Shaping a minibinder for a UPF0033 domain

Let's begin with a cysteine. It sits in a loop beside a proline, in the middle of the surface we want to cover on a UPF0033 domain-containing protein from Emcibacteraceae. Every structure I describe is computed, and every change in binding is a prediction rather than a measurement.

Here is the target: MKVNNPADVAGGKSAPLDLDVRGHKCPIPILRLRRCLEGQAAGTYIRITATDPMTQIDIPHFCQQAGHMLIEQTEIGENLYFLIKKTGD

And here is our starting binder, a helical protein of 67 residues: SDYVEKYYRYVEETLKNQLPDFLPEETDEEDKEEKAEKILEEIIEFYPDILKKYPEKYMKFIKKILN

This is the structural model for those sequences.
């Protein structure tokens, strides 16, 4: 972990936030993700569950454009899973 | 271009039908319309760049949505 800020005890986060956008079609998953990220501290993890295949393009592009980290992207059955980390600018 | 135009109309209609779900609760109906238009402008700008970057993959998904 980071050692240059040991007094930064975190904003009360111990697990990824869950964002369920199954059944939503473009552009709603991206809009929901943007709203979910508003007010979150840098370093917050978001776990996203989706079903719209467009999310396989939209979410990675959003992360690249916004400067967030796409940590994991998997497809299991009909569900698409993404794990992202909000980065500080 | 025909698929792209149908796609943008699909996005507009989806926003109109579902936009209240992610707007602030106290937004007036007139404010909701204005905020929706701003969000739509951002989405339209967002998606044209994606189409240029992933033309075949994006078109495959658009065709799937429009069926």
């Amino acid at each position: 972990m980071k050692v240059n800020n040991p007094a930064d005890v975190a904003g009360g986060k111990s697990a990824p936030l869950d964002l369920d956008v199954r059944g939503h079609k473009c552009p709603i998953p991206i809009l929901r993700l943007r709203r979910c990220l508003e007010g979150q501290a840098a370093g917050t993890y978001i776990r996203i569950t989706a079903t719209d295949p467009m999310t396989q393009i939209d979410i990675p592009h959003f992360c690249q454009q916004a400067g967030h980290m796409l940590i994991e992207q998997t497809e299991i059955g009909e569900n698409l899973y993404f794990l992202i980390k909000k980065t500080g600018d | 271009s025909d698929y792209v135009e149908k796609y943008y109309r699909y996005v507009e209609e989806t926003l109109k039908n579902q936009l209240p779900d992610f707007l602030p609760e106290e937004t007036d109906e007139e404010d909701k319309e204005e905020k929706a238009e701003k969000i739509l402008e951002e989405i339209i700008e967002f998606y044209p760049d994606i189409l240029k970057k992933y033309p075949e993959k994006y078109m495959k998904f658009i065709k799937k949505i429009l069926n």

On the target, that cysteine and proline are Cys26 and Pro27. To one side lie Ile28 and Leu31, edged by Arg32, Arg34 and Arg35. To the other lie Pro53, Met54 and Ile57, with Asp58 and His61 nearby. The binder's first helix runs over Pro27 and Ile28, its second reaches from Leu31 to His61, and its third covers Met54 and Ile57.

A script chooses the substitutions, always in the binder. Each variant is built on, and compared with, the best design so far, which I'll call the working design.

1. Against the starting design, Leu15Ala/Gln18Tyr/Asp49Ser is predicted to give a better binder. In helix 1, Gln18 rests on the target's Ile28, whereas the tyrosine ring also reaches Leu31 and Arg32. Position 15 only grazes the target, before and after. In helix 2, Asp49 has no lasting contact, but serine hydrogen bonds to the target's His61 and Gln65. Wider coverage and new polar contacts plausibly outweigh binder Tyr10 slipping off Lys25, though I can't divide the credit. All three substitutions carry forward.

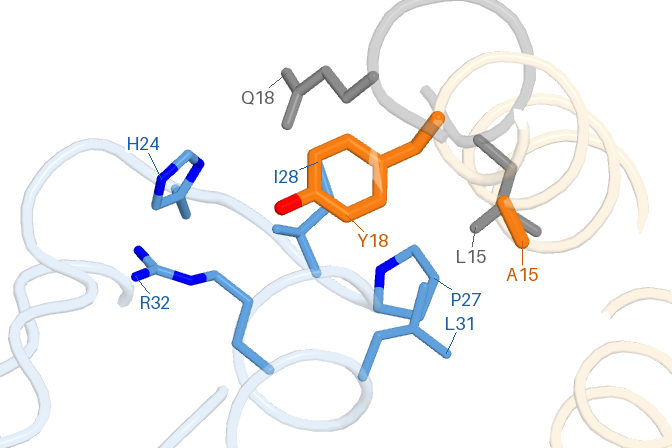
Gln18Tyr and Leu15Ala near target Pro27, Ile28, Leu31 and Arg32, with old side chains gray, new ones orange and target residues blue. Throughout, dashed lines are the polar contacts of just the one model drawn; the description keeps to bonds found in a majority of the models.

2. Here's my read on Ile50Phe/Lys53Val: probably a loss in affinity. In helix 2, Ile50 lies against the target's Asp58 and His61, and Lys53 hydrogen bonds to Gln64. The variant has no reliable modelled pose, so its new contacts are unknown. A rigid ring may be too bulky at position 50, but the substitutions aren't separated. We keep the working design.

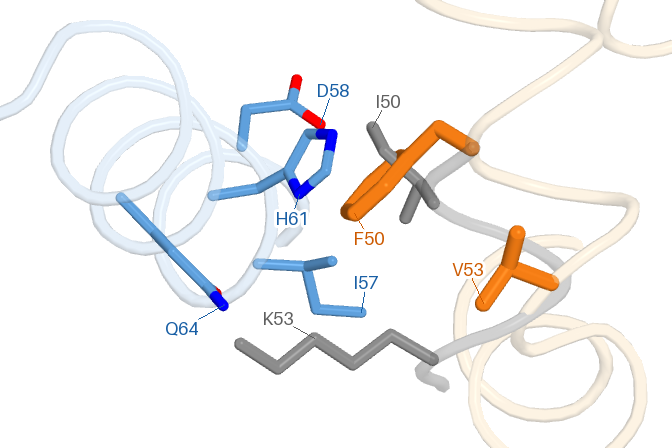
Ile50Phe and Lys53Val beside target Ile57, Asp58, His61 and Gln64.

3. With Glu42Lys/Ile50Val/Tyr54Trp, predicted binding goes down sharply, and no convincing complex emerges. Glu42, in helix 2, forms a salt bridge with the target's Arg34, so lysine would put like charges together. That is my main suspect, although valine also trims the side chain facing His61, and tryptophan enlarges a loop residue that meets Ile57. None is kept.

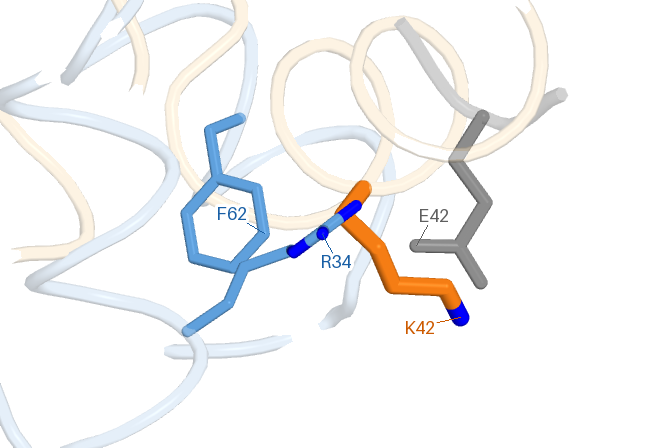
Glu42Lys near target Arg34 and Phe62, overlaid on the earlier pose.

4. The Ala15Asn/Leu19Val/Lys53Phe variant is expected to bind far less tightly than the working design. Ala15 and Leu19 of helix 1 only brush the target around Leu31, while Lys53 reaches Gln64. With the variant's placement uncertain, those modest contacts don't explain so large a drop. Asparagine and valine both favor helices less than the residues they replace, so the binder's own fold may suffer. We set it aside.

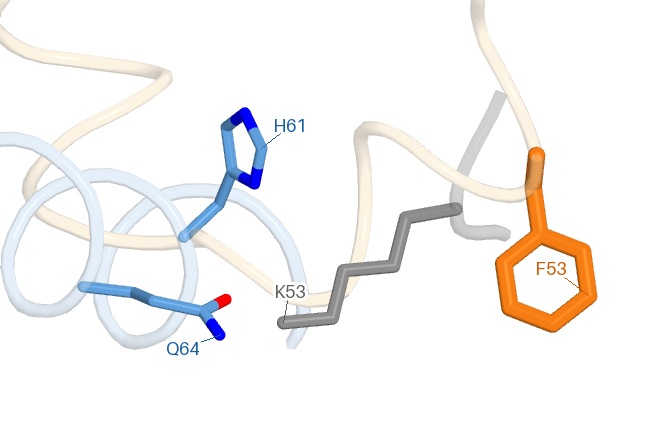
Lys53Phe near target His61 and Gln64, overlaid on the earlier pose.

5. Leu19Phe/Phe22Pro/Phe46Tyr, placed in the working design, shifts predicted binding very unfavorably. Leu19 is marginal to the interface, but Phe22 covers the target's Leu31, Arg32 and Arg35, with a backbone hydrogen bond to Arg35. Phe46 nestles among Ile30, Asp58, His61, Phe62 and Gln65. Proline removes a ring and constrains the backbone, while tyrosine adds a hydroxyl in close quarters. Either could explain why the model finds no firm pose, and nothing carries forward.

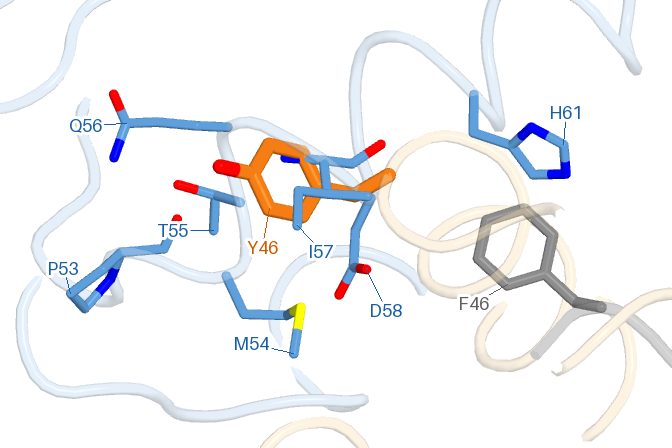
Phe46Tyr with target Met54, Ile57, Asp58 and His61, overlaid on the earlier pose.

6. Against the working design, Tyr47Arg is predicted to leave a much poorer binder. Tyr47 projects from helix 2 onto the target's Cys26, Pro27 and Asp58. You might expect arginine to pair with that aspartate, yet this substitution alone leaves no dependable pose. I infer that the center of the site prefers a broad ring to a flexible, charged chain. Tyrosine stays.

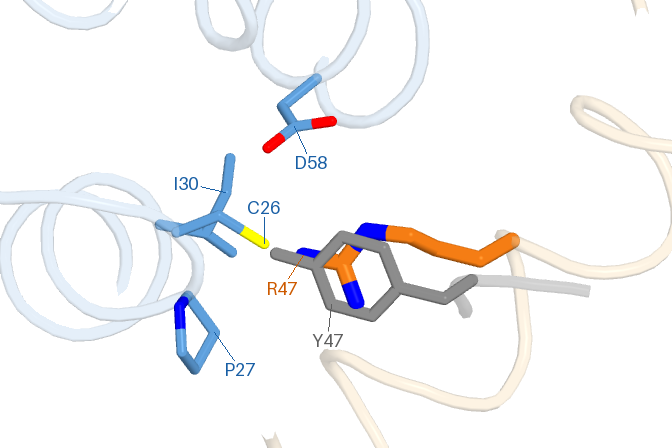
Tyr47Arg against target Cys26, Pro27, Ile30 and Asp58, overlaid on the earlier pose.

7. My read on Tyr58Phe is a probable large gain in affinity. Either ring, in helix 3, lies on the target's Met54 and Ile57, so the likely benefit is removing a hydroxyl from greasy surroundings. The neighbors adjust too: binder Tyr10 meets Cys26, Ile50 meets Ile57 and Phe61 meets Gln56, although Ser49 gives up its bond to Gln65. Here a single substitution earns the credit, and it joins the working design.

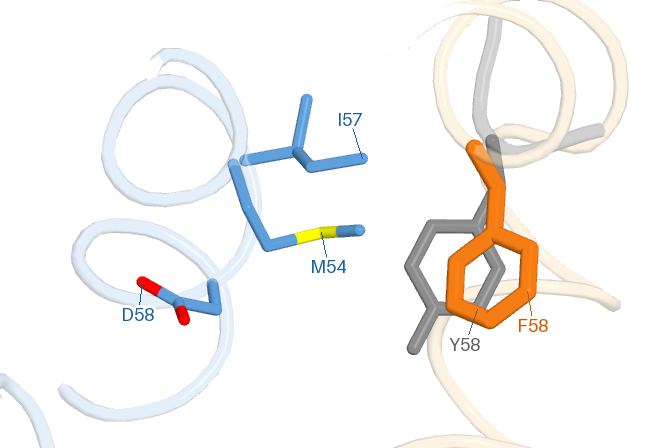
Tyr58Phe beside target Met54, Ile57 and Asp58.

8. With Glu26Arg, computed binding falls steeply. Binder Glu26 sits in the loop after helix 1 with no persistent target contact, and the variant cannot be placed with confidence. The contacts don't explain this. Reversing the charge might disturb the loop, or weaken long-range attraction to the target's arginines. We retain glutamate.

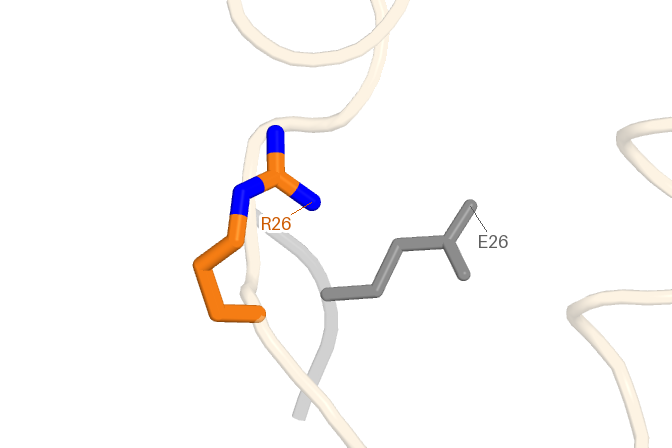
Glu26Arg overlaid on the earlier pose, with no target residue close enough to draw.

9. The Glu30Lys/Ile43Val variant is predicted to bind about as tightly as the working design. Both positions are in helix 2. Position 30 stays clear of the target with either charge, and valine at 43 still covers Pro27 and Leu31. Binder Tyr10 loses touch with Cys26, and Ile39 with Arg34, at little apparent net cost. A smaller branched side chain seems adequate here, but the working design stays as it is.

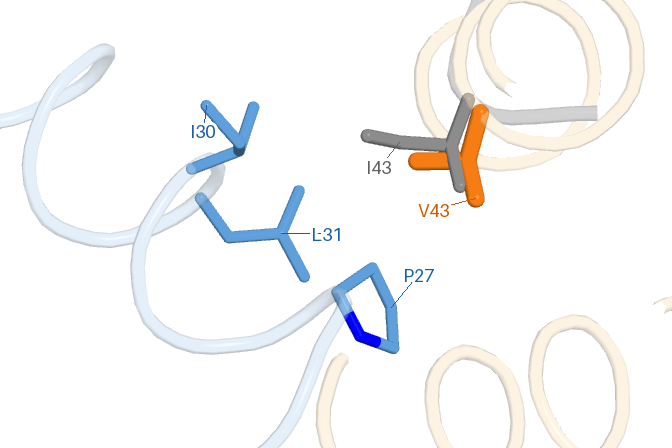
Ile43Val facing target Pro27, Ile30 and Leu31.

10. Putting Glu26Arg/Phe61Ile into the working design moves predicted binding strongly the wrong way, leaving no trustworthy pose. Phe61, in helix 3, covers the target's Pro53, Met54, Gln56 and Ile57, so it is tempting to blame the missing ring. But the loop substitution Glu26Arg produces a large drop on its own, so we learn little about isoleucine at 61. Neither is adopted.

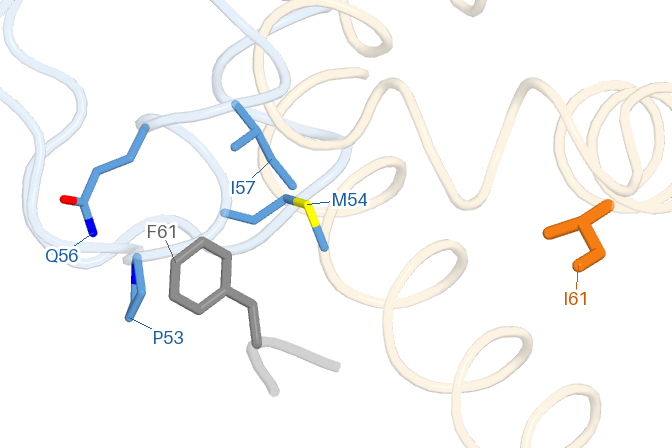
Phe61Ile near target Pro53, Met54, Gln56 and Ile57, overlaid on the earlier pose.

11. Against the working design, Lys6Arg/Thr14Ile/Phe61Ile is predicted to make a better binder. Position 6 remains off the interface. At 14, isoleucine takes over threonine's place on the target's Pro27 and Ile28, plausibly a better match for these nonpolar residues. Ile61 lets go of Gln56 but holds Pro53, Met54 and Ile57, so a ring isn't essential there. Elsewhere, binder Val11 gains Cys26 as Tyr10 loses it, Tyr54 meets His61, and Ile65 reaches Pro53. All three go forward, sharing the credit.

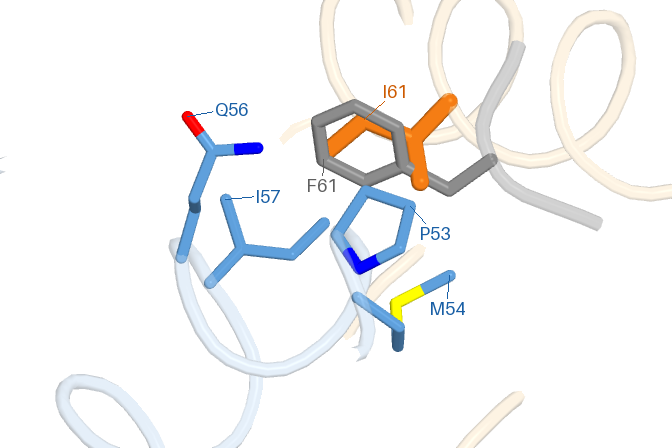
Phe61Ile beside target Pro53, Met54, Gln56 and Ile57.

12. I read Leu23Phe as probably a large loss in affinity. Leu23, in the loop after helix 1, makes only glancing contact with the target's Arg35, and the variant has no well-defined pose. So light a contact doesn't account for the result. Perhaps the ring fits poorly within the binder and displaces neighboring Phe22. Leucine stays.

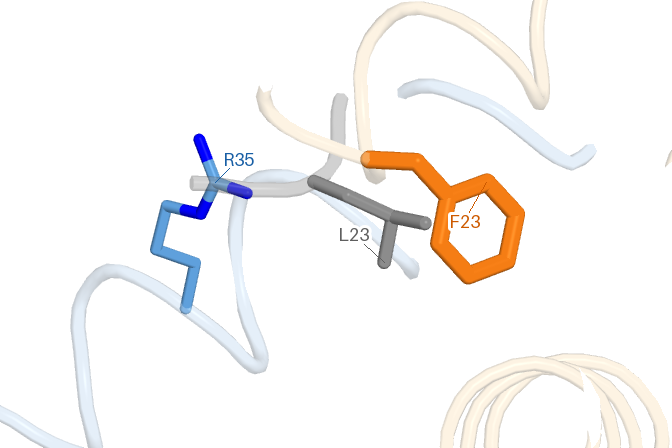
Leu23Phe near target Arg35, overlaid on the earlier pose.

13. With Tyr7Phe/Lys53Thr, predicted binding goes up. Phe7, in helix 1, keeps tyrosine's contacts with the target's Cys26 and Met54, and may benefit from shedding a hydroxyl beside these sulfur-bearing side chains. Thr53 still leans on His61 but lacks lysine's hydrogen bond to Gln64, so that bond appears dispensable. Binder Ile14 picks up Lys25, Ser49 regains Gln65, and Val11 leaves Cys26. Both substitutions are kept, with their separate effects unknown.

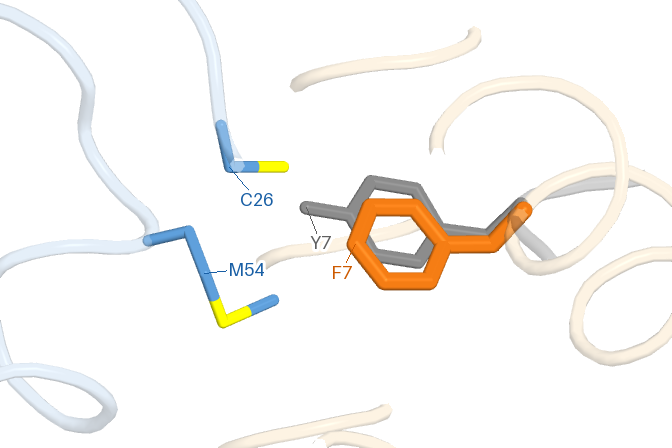
Tyr7Phe against target Cys26 and Met54.

14. The Ser49Asn/Tyr54Phe variant is expected to bind much less tightly than the working design, and its pose is unresolved. Ser49 hydrogen bonds to the target's His61 and Gln65, a geometry the longer asparagine may not reproduce. Tyr54 also rests on His61, a polar neighbor that may suit its hydroxyl. I can't say which change matters, but evidently a tyrosine-to-phenylalanine swap doesn't guarantee a gain. We keep neither.

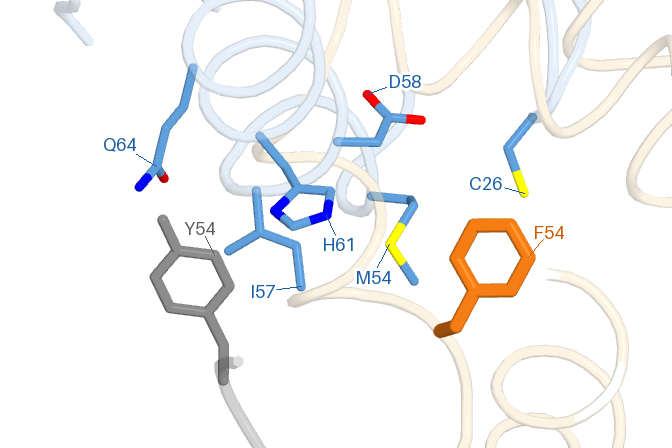
Tyr54Phe near target Ile57, Asp58, His61 and Gln64, overlaid on the earlier pose.

15. Tyr10Asp/Leu23Tyr/Phe58Ile shifts computed binding very unfavorably, with no credible arrangement of the complex. Tyr10 skims the target's Lys25 and Cys26, and Leu23 skims Arg35. Phe58 sits squarely on Met54 and Ile57, where isoleucine may fill the space less well. But we also have a ring at position 23 again, which alone could explain the drop. The working design stands.

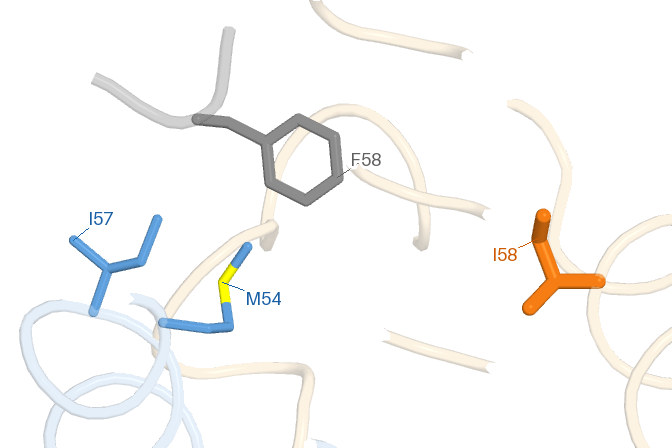
Phe58Ile beside target Met54 and Ile57, overlaid on the earlier pose.

16. Against the working design, Tyr10Arg/Glu26Arg is predicted to leave a far poorer binder, again without a settled pose. Arginine at 10 would bring positive charge toward the target's Lys25, which tyrosine touches lightly. However, Glu26Arg, away from the interface, is costly by itself, so position 10 can't be judged separately. Both are dropped.

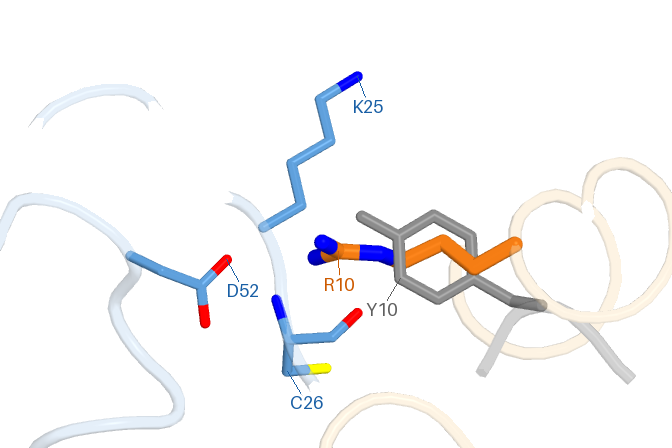
Tyr10Arg near target Lys25, Cys26 and Asp52, overlaid on the earlier pose.

17. My read on Phe7Ala/Tyr47Gln/Lys64Tyr is probably a heavy loss in affinity. Phe7 and Tyr47 both cover the target's Cys26 and Met54, and Tyr47 also lies on Pro27 and hydrogen bonds to Asp58. Lys64, in helix 3, has no regular partner on the target. The model cannot seat this variant securely, most plausibly because the central rings are gone. Nothing carries forward.

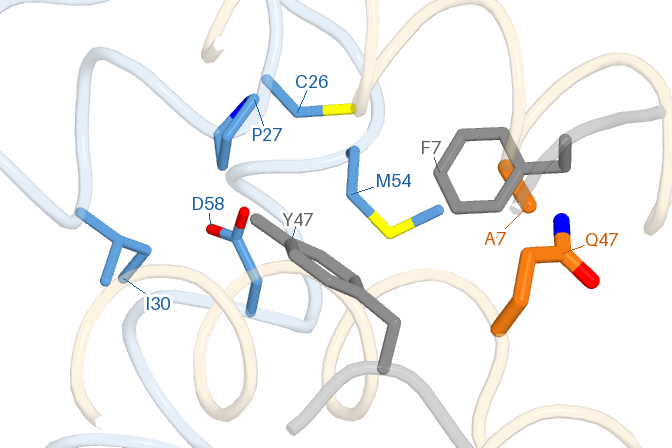
Tyr47Gln and Phe7Ala around target Cys26, Pro27, Met54 and Asp58, overlaid on the earlier pose.

18. With Ala15Val/Ile61Glu/Lys64Arg, predicted binding goes down a long way. Position 15 merely trades a light touch on the target's Pro27 for one on Leu31. Arg64 gains a salt bridge to Asp52 and contact with Pro53, while Ile65 reaches Cys26. But Glu61 loses Ile57 and brings negative charge close to that same Asp52. Binder Phe7, Ile14 and Tyr18 also slip off Met54, Lys25 and Leu31, respectively. I suspect a charge on this hydrophobic patch costs more than the salt bridge returns, and we keep the working design.

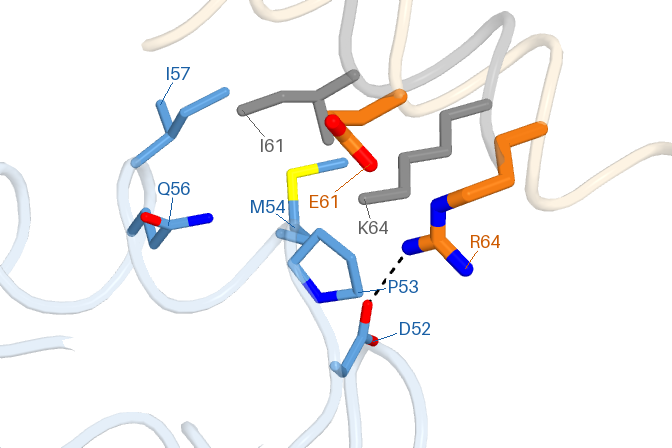
Ile61Glu and Lys64Arg beside target Asp52, Pro53, Met54 and Ile57.

The best design overall is variant 13, which carries Lys6Arg/Tyr7Phe/Thr14Ile/Leu15Ala/Gln18Tyr/Asp49Ser/Lys53Thr/Tyr58Phe/Phe61Ile. Its interface is confidently modelled, and it is predicted to bind far better than the start.

Here is its sequence: SDYVERFYRYVEEIAKNYLPDFLPEETDEEDKEEKAEKILEEIIEFYPSILKTYPEKFMKIIKKILN

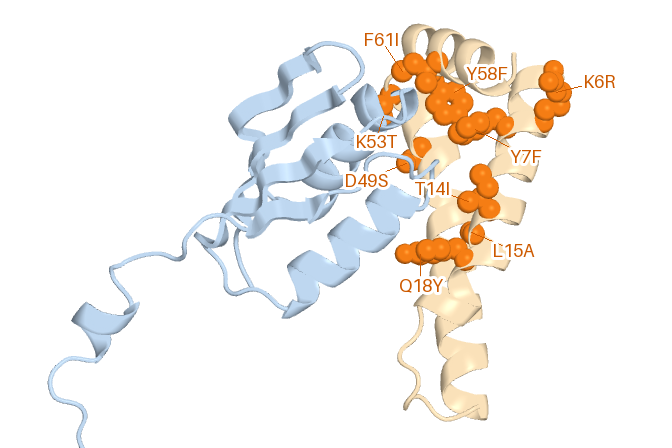
The final complex, with the target pale blue, the binder pale orange and side chains that differ from the start as orange spheres.

So what does this target want? The predictions favor aromatic cover at the center, with binder Tyr47 over Cys26 and Pro27, bonded to Asp58, and Phe7 alongside. Over the target's Met54 and Ile57 they favor nonpolar side chains, most clearly Phe58, supported by Ile61 and Ile65. Around Pro27, Ile28 and Leu31, the favored design uses Ile14, Tyr18, Phe22 and a branched hydrophobic residue at 43. Toward His61 it uses Phe46, Ile50 and Tyr54. Its polar partners at the rim are Glu42 for Arg34, and the small Ser49 for His61 and Gln65.

The clearest things to avoid, each predicted to be costly alone, are arginine at binder positions 47 or 26 and phenylalanine at 23. With less certainty, the predictions also argue against a positive charge at 42, a negative one at 61, and stripping away the rings that cover the target's cysteine.